Redesigning a minibinder for a Streptomyces helix-turn-helix protein

The starting design is a 94-residue minibinder that rests two helices and their connecting loop against a helix-turn-helix domain protein from Streptomyces.

Starting design: SSRERADRLLDAIERIIAGDDRARTAMMALFFAVERGDLEAADRAVEALRGLSRRKRRGIRRALRRFRRRFRRAGRVSPELVEEATEEMLRAVQ

Target: MPARLLSIPAVAAVLDVDRRTVYRFVAAGDLPVVDLRTGTGRSRIRVPAACLDEFISSRAVIASRPRR

All structures and outcomes here are computed predictions, not measurements.

The target presents an arginine-rich surface. Binder residues Asp7, Glu14, Asp20, Asp21 and Glu35 form salt bridges with its Arg20, Arg19, Arg37, Arg46 and Arg24, respectively. On the binder's second helix, Met28 and Phe32 lie against target Tyr23. Each candidate is made from the best design so far, called the parent sequence.

1. G19H replaces a loop glycine whose backbone hydrogen-bonds to target Arg44. The binder bearing it is predicted to engage the target more tightly than the parent sequence does, so it is kept. His19 preserves that bond and leans against target Arg42, probably adding useful contact surface. Binder Asp11 also gains a salt bridge to target Arg20.

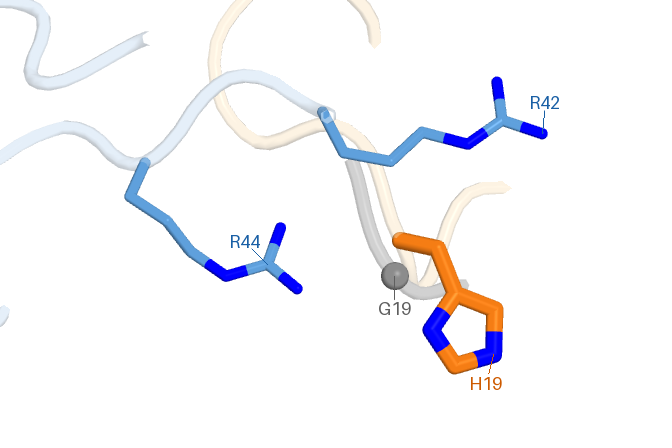
G19H beside target Arg42 and Arg44, with the old side chain gray, the new one orange and target residues blue. In every panel, a dashed line is a polar contact in that particular model; the text goes by what most predictions agree on, which may be fewer bonds.

2. A29Y enlarges a second-helix alanine that touches target Ala27. The predicted call is sharply reduced binding, and the substitution is dropped. No reliable bound arrangement emerges, though a plausible explanation is that tyrosine's ring needs more room than this spot offers.

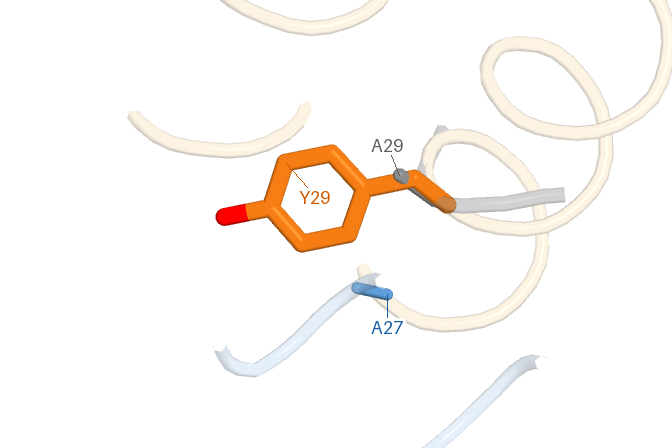
A29Y beside target Ala27.

3. H19V replaces the histidine contacting target Arg42 and Arg44, while P79G changes a fifth-helix proline with no lasting target contact. Under this pair, predicted affinity moves steeply downward, and the parent sequence stays. The complex cannot be modelled with confidence. Lost histidine packing or a more flexible helix could each contribute.

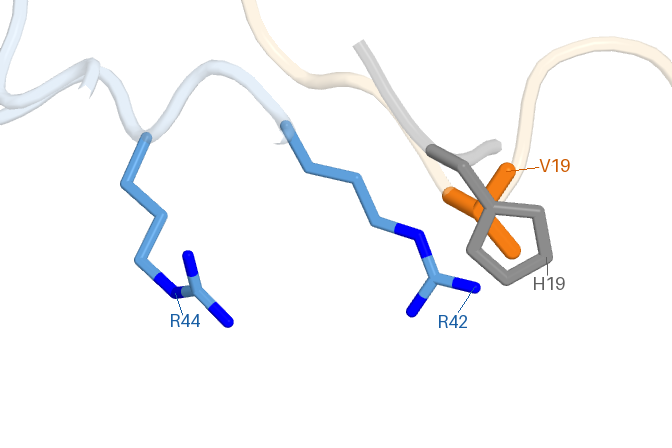
H19V beside target Arg42 and Arg44.

4. T25F and F32E alter the second helix, where Thr25 grazes target Tyr23, Val26 and Ile45, and Phe32 covers target Tyr23, Arg24 and Ala27. This form is predicted to perform worse than the parent sequence and is set aside. Phe25 packs against threonine's former neighbors plus target Ile8. Glu32 forms a salt bridge with target Arg24 but gives up Tyr23 and Ala27, and two salt bridges to target Arg20 disappear. Those losses may outweigh the gains.

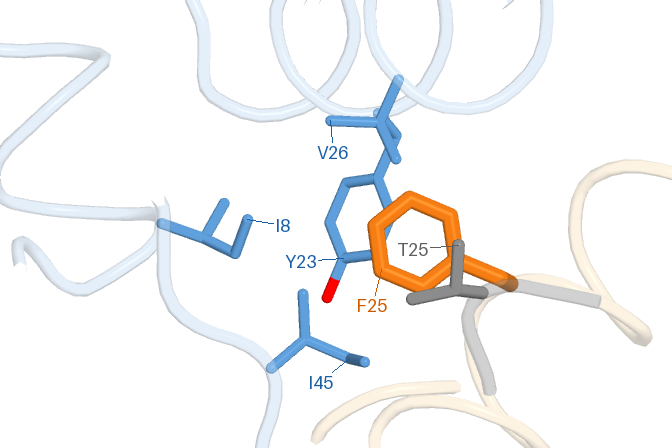
T25F among target Ile8, Tyr23, Val26 and Ile45.

5. D21T removes the aspartate lying along the target strand from Ser43 to Arg46, and F32W enlarges the ring over target Tyr23, Arg24 and Ala27. The bottom line is much poorer predicted binding, so neither is kept. There is no dependable pose to inspect. Threonine cannot supply the salt bridge to target Arg46, and tryptophan may be too bulky.

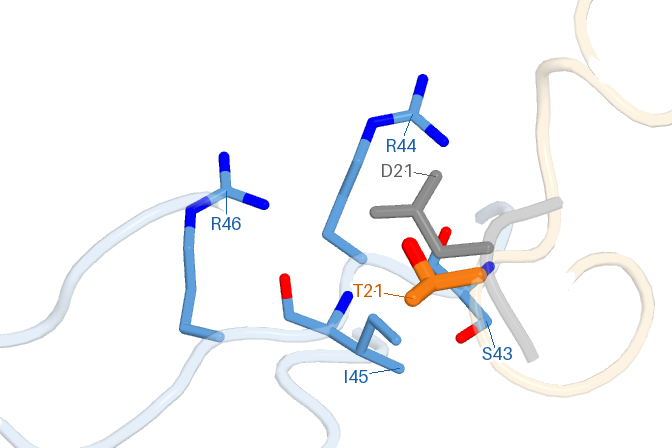
D21T, overlaid on the earlier design's pose, with target Ser43, Arg44, Ile45 and Arg46.

6. H19V and M28Q change the histidine beside target Arg42 and Arg44 and the methionine resting on target Tyr23. Carrying both, the binder is expected to attach far less firmly, and they are discarded. No trustworthy placement is found. Polar glutamine may suit the tyrosine ring poorly, but losing histidine could matter as much.

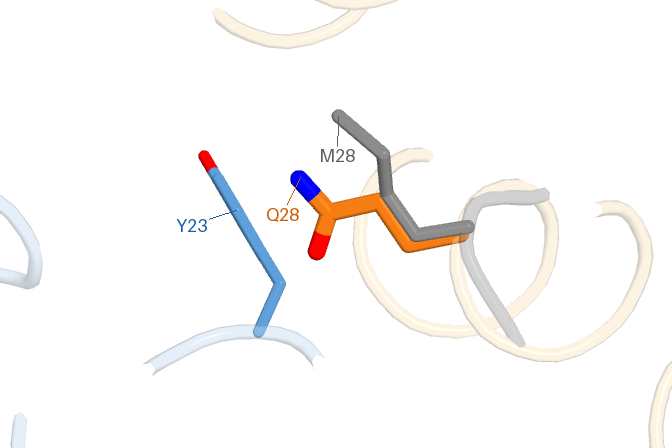
M28Q, overlaid on the earlier design's pose, with target Tyr23.

7. E35D shortens the second-helix glutamate that pairs with target Arg24. This candidate is predicted to engage the target far less tightly than the parent sequence, which stays. Its bound position is uncertain, but since the charge is unchanged, reach or aspartate's weaker preference for helices may be responsible.

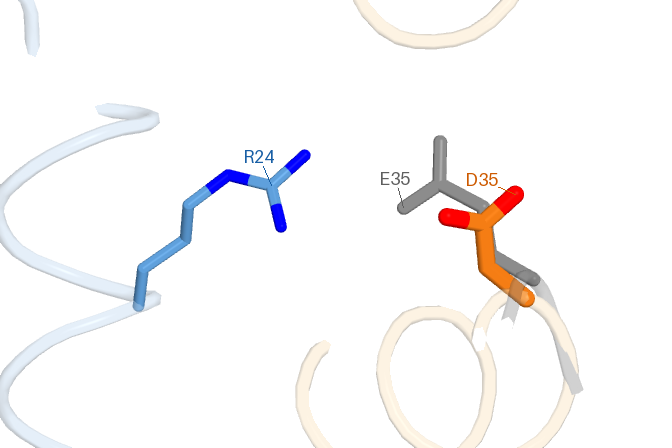
E35D beside target Arg24.

8. A6G trims a loop alanine with no regular target contact, and D21E lengthens the acid running along target Ser43 to Arg46. The prediction is enhanced binding, and both are carried forward. The Gly6 backbone hydrogen-bonds to target Arg20, while Glu21 keeps aspartate's contacts. Binder Leu10 gains packing with target Arg19 and Tyr23, although binder Asp7 and Asp11 lose their salt bridges to target Arg20. The first helix seems to settle differently.

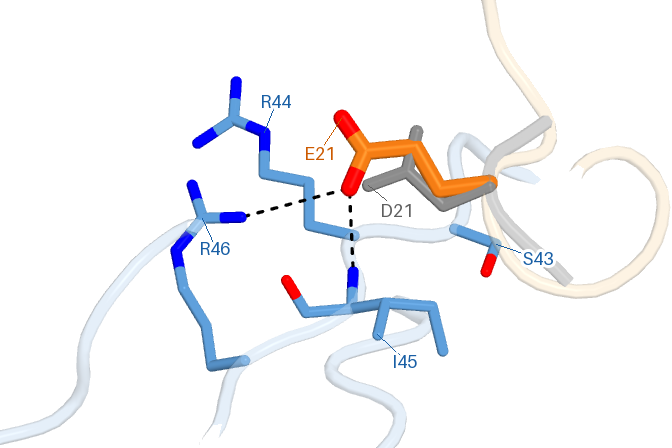
D21E along target Ser43, Arg44, Ile45 and Arg46.

9. L10V shrinks a first-helix leucine touching target Arg19, Arg20 and Tyr23, and T25V replaces the threonine now against target Tyr23 and Ile45. Under these substitutions, computed affinity moves upward, and both join the parent sequence. Val10 keeps all three partners, while Val25 meets target Tyr23 and Val26. Trading a hydroxyl for a methyl plausibly suits that hydrophobic patch, though either change could drive the gain.

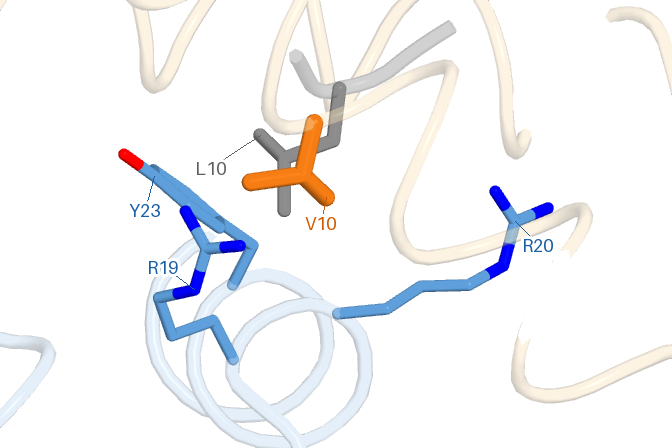
L10V with target Arg19, Arg20 and Tyr23.

10. E14F replaces a first-helix glutamate that forms a salt bridge with target Arg19 and a hydrogen bond with target Tyr23. This form performs far worse than the parent sequence in the prediction and is rejected. Phe14 lies against target Arg20 and Tyr23, but that packing apparently cannot make up for the lost polar bonds.

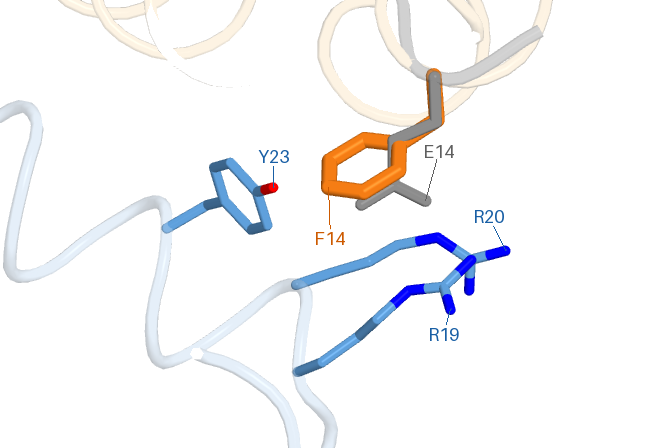
E14F with target Arg19, Arg20 and Tyr23, the old binder overlaid on the new pose.

11. E21D restores the shorter acid at the position contacting target Ser43 to Arg46. The bottom line is much poorer predicted binding, so Glu21 stays. Asp21 makes the same set of contacts, but binder His19 loses a backbone hydrogen bond it had acquired with target Ser43, and binder Phe32 leaves target Ala27. Glutamate's length may help seat the rest of the interface, which suggests it contributed in candidate 8.

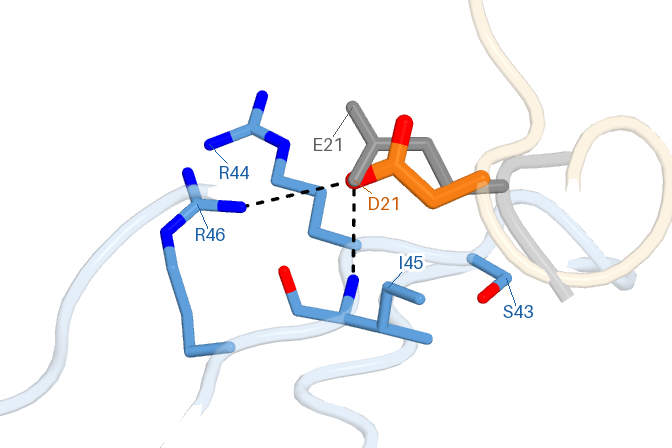
E21D along target Ser43, Arg44, Ile45 and Arg46.

12. V10L enlarges the valine against target Arg19, Arg20 and Tyr23, while H19V removes the histidine now hydrogen-bonded to target Arg42 and Ser43. Carrying these, the binder is expected to attach less firmly, and neither is retained. Leu10 has the same partners. Val19 still touches target Arg42 but makes neither hydrogen bond, a possible cause that this pair cannot isolate.

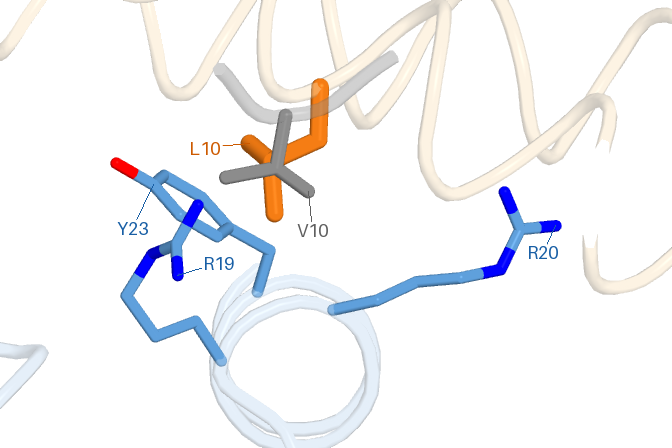
V10L with target Arg19, Arg20 and Tyr23.

13. E35R reverses the charge of a glutamate that now bridges target Arg20 and Arg24. The binder bearing it is predicted to engage the target less tightly than the parent sequence, so Glu35 remains. Binder Arg35 sits near target Arg24, presumably turning attraction into repulsion.

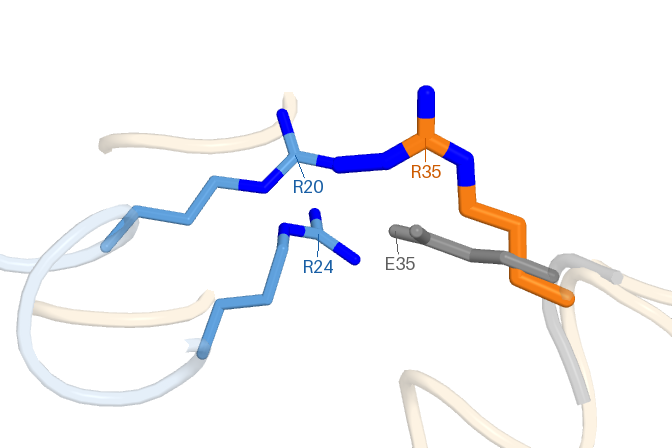
E35R beside target Arg20 and Arg24.

14. M28E replaces the methionine on target Tyr23, and F32L removes the ring spanning target Arg20, Tyr23, Arg24 and Ala27. The predicted call is reduced binding, and both are dropped. Glu28 still touches the tyrosine and forms salt bridges with both arginines, but Leu32 reaches only target Arg24. New charge pairs may not repay the lost hydrophobic coverage.

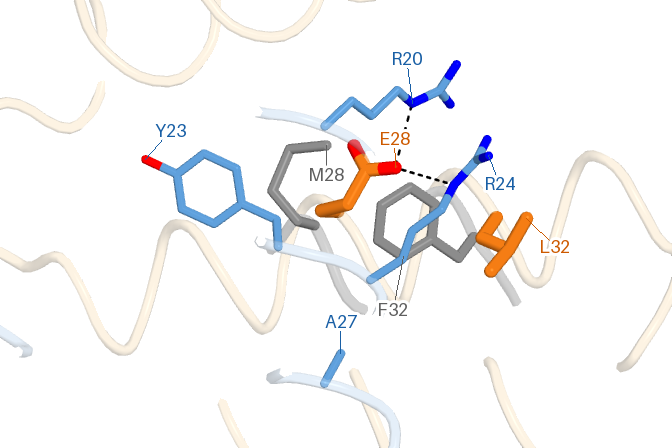
M28E and F32L with target Arg20, Tyr23, Arg24 and Ala27.

15. E4W and E83R replace glutamates in the binder's opening loop and fifth helix, neither in steady contact with the target. Under this pair, predicted affinity moves upward, and both are adopted. Trp4 only brushes target Arg20, and Arg83 finds no lasting partner. Binder Asp7 gains contacts with target Asp18 and Arg19, so the effect may be indirect; the new side chains' own contacts do not explain it.

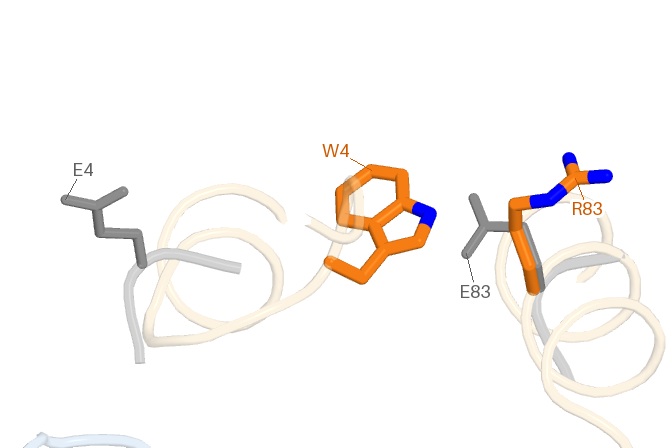
E4W and E83R, the old binder overlaid on the new pose, with no target residue near enough to draw.

16. V25F enlarges the valine against target Tyr23, Val26 and Ile45, and A29I enlarges the alanine skimming target Ala27. This form is predicted to perform far worse than the parent sequence and is not kept. Phe25 additionally reaches target Val33, and Ile29 meets target Val26 and Ala27. However, binder Glu14 loses its hydrogen bond to target Tyr23, and binder His19 parts from target Arg42. The extra bulk may push these contacts apart.

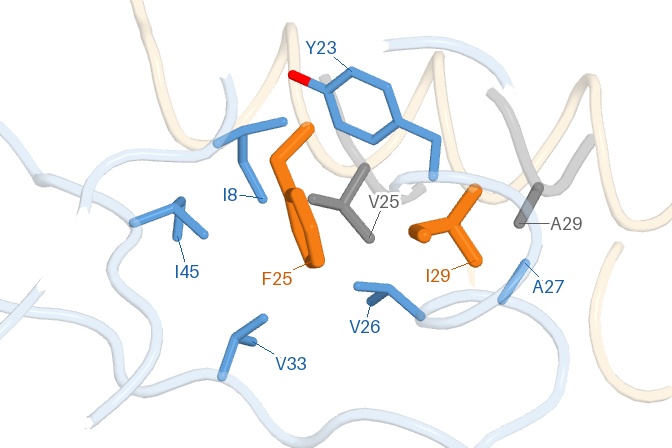
V25F and A29I among target Ile8, Tyr23, Val26, Ala27, Val33 and Ile45.

The best design is candidate 15, carrying E4W, A6G, L10V, G19H, D21E, T25V and E83R. It is predicted to bind far better than the starting design, and its interface is modelled with confidence.

Final sequence: SSRWRGDRLVDAIERIIAHDERARVAMMALFFAVERGDLEAADRAVEALRGLSRRKRRGIRRALRRFRRRFRRAGRVSPELVREATEEMLRAVQ

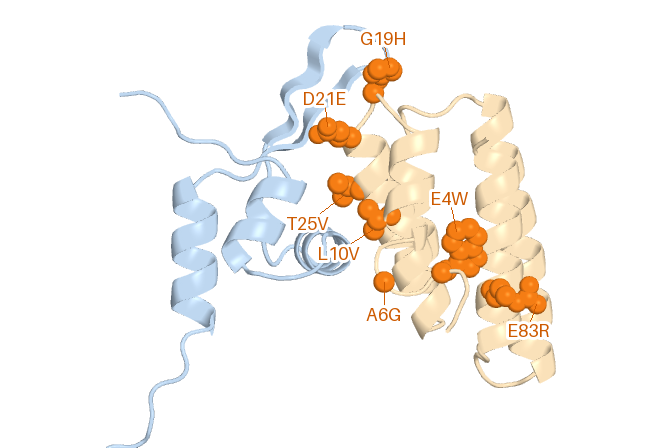
The final complex, with the target pale blue, the binder pale orange and side chains that differ from the start as orange spheres.

For this target, the predictions favor well-placed acids around a compact hydrophobic center. Binder Glu14 pairs with target Arg19, Glu21 with target Arg46, and Glu35 with target Arg20 and Arg24. Charge alone seems insufficient, since aspartate fares far worse at binder positions 21 and 35. At position 19, histidine is favored for meeting target Arg42. Binder Asp20 and Arg22 add salt bridges to target Arg37 and Asp35, though neither is varied here.

Around target Tyr23, the favored binder has Val10, Val25, Met28 and Phe32, with a small Ala29 nearby. The first four are changed only in paired substitutions, so their individual value is less certain. The predictions argue against bulk at binder positions 25 and 29, positive charge at 35, and combinations that give up His19 or Phe32. Extra packing or new salt bridges do not assure better predicted binding when existing contacts are lost.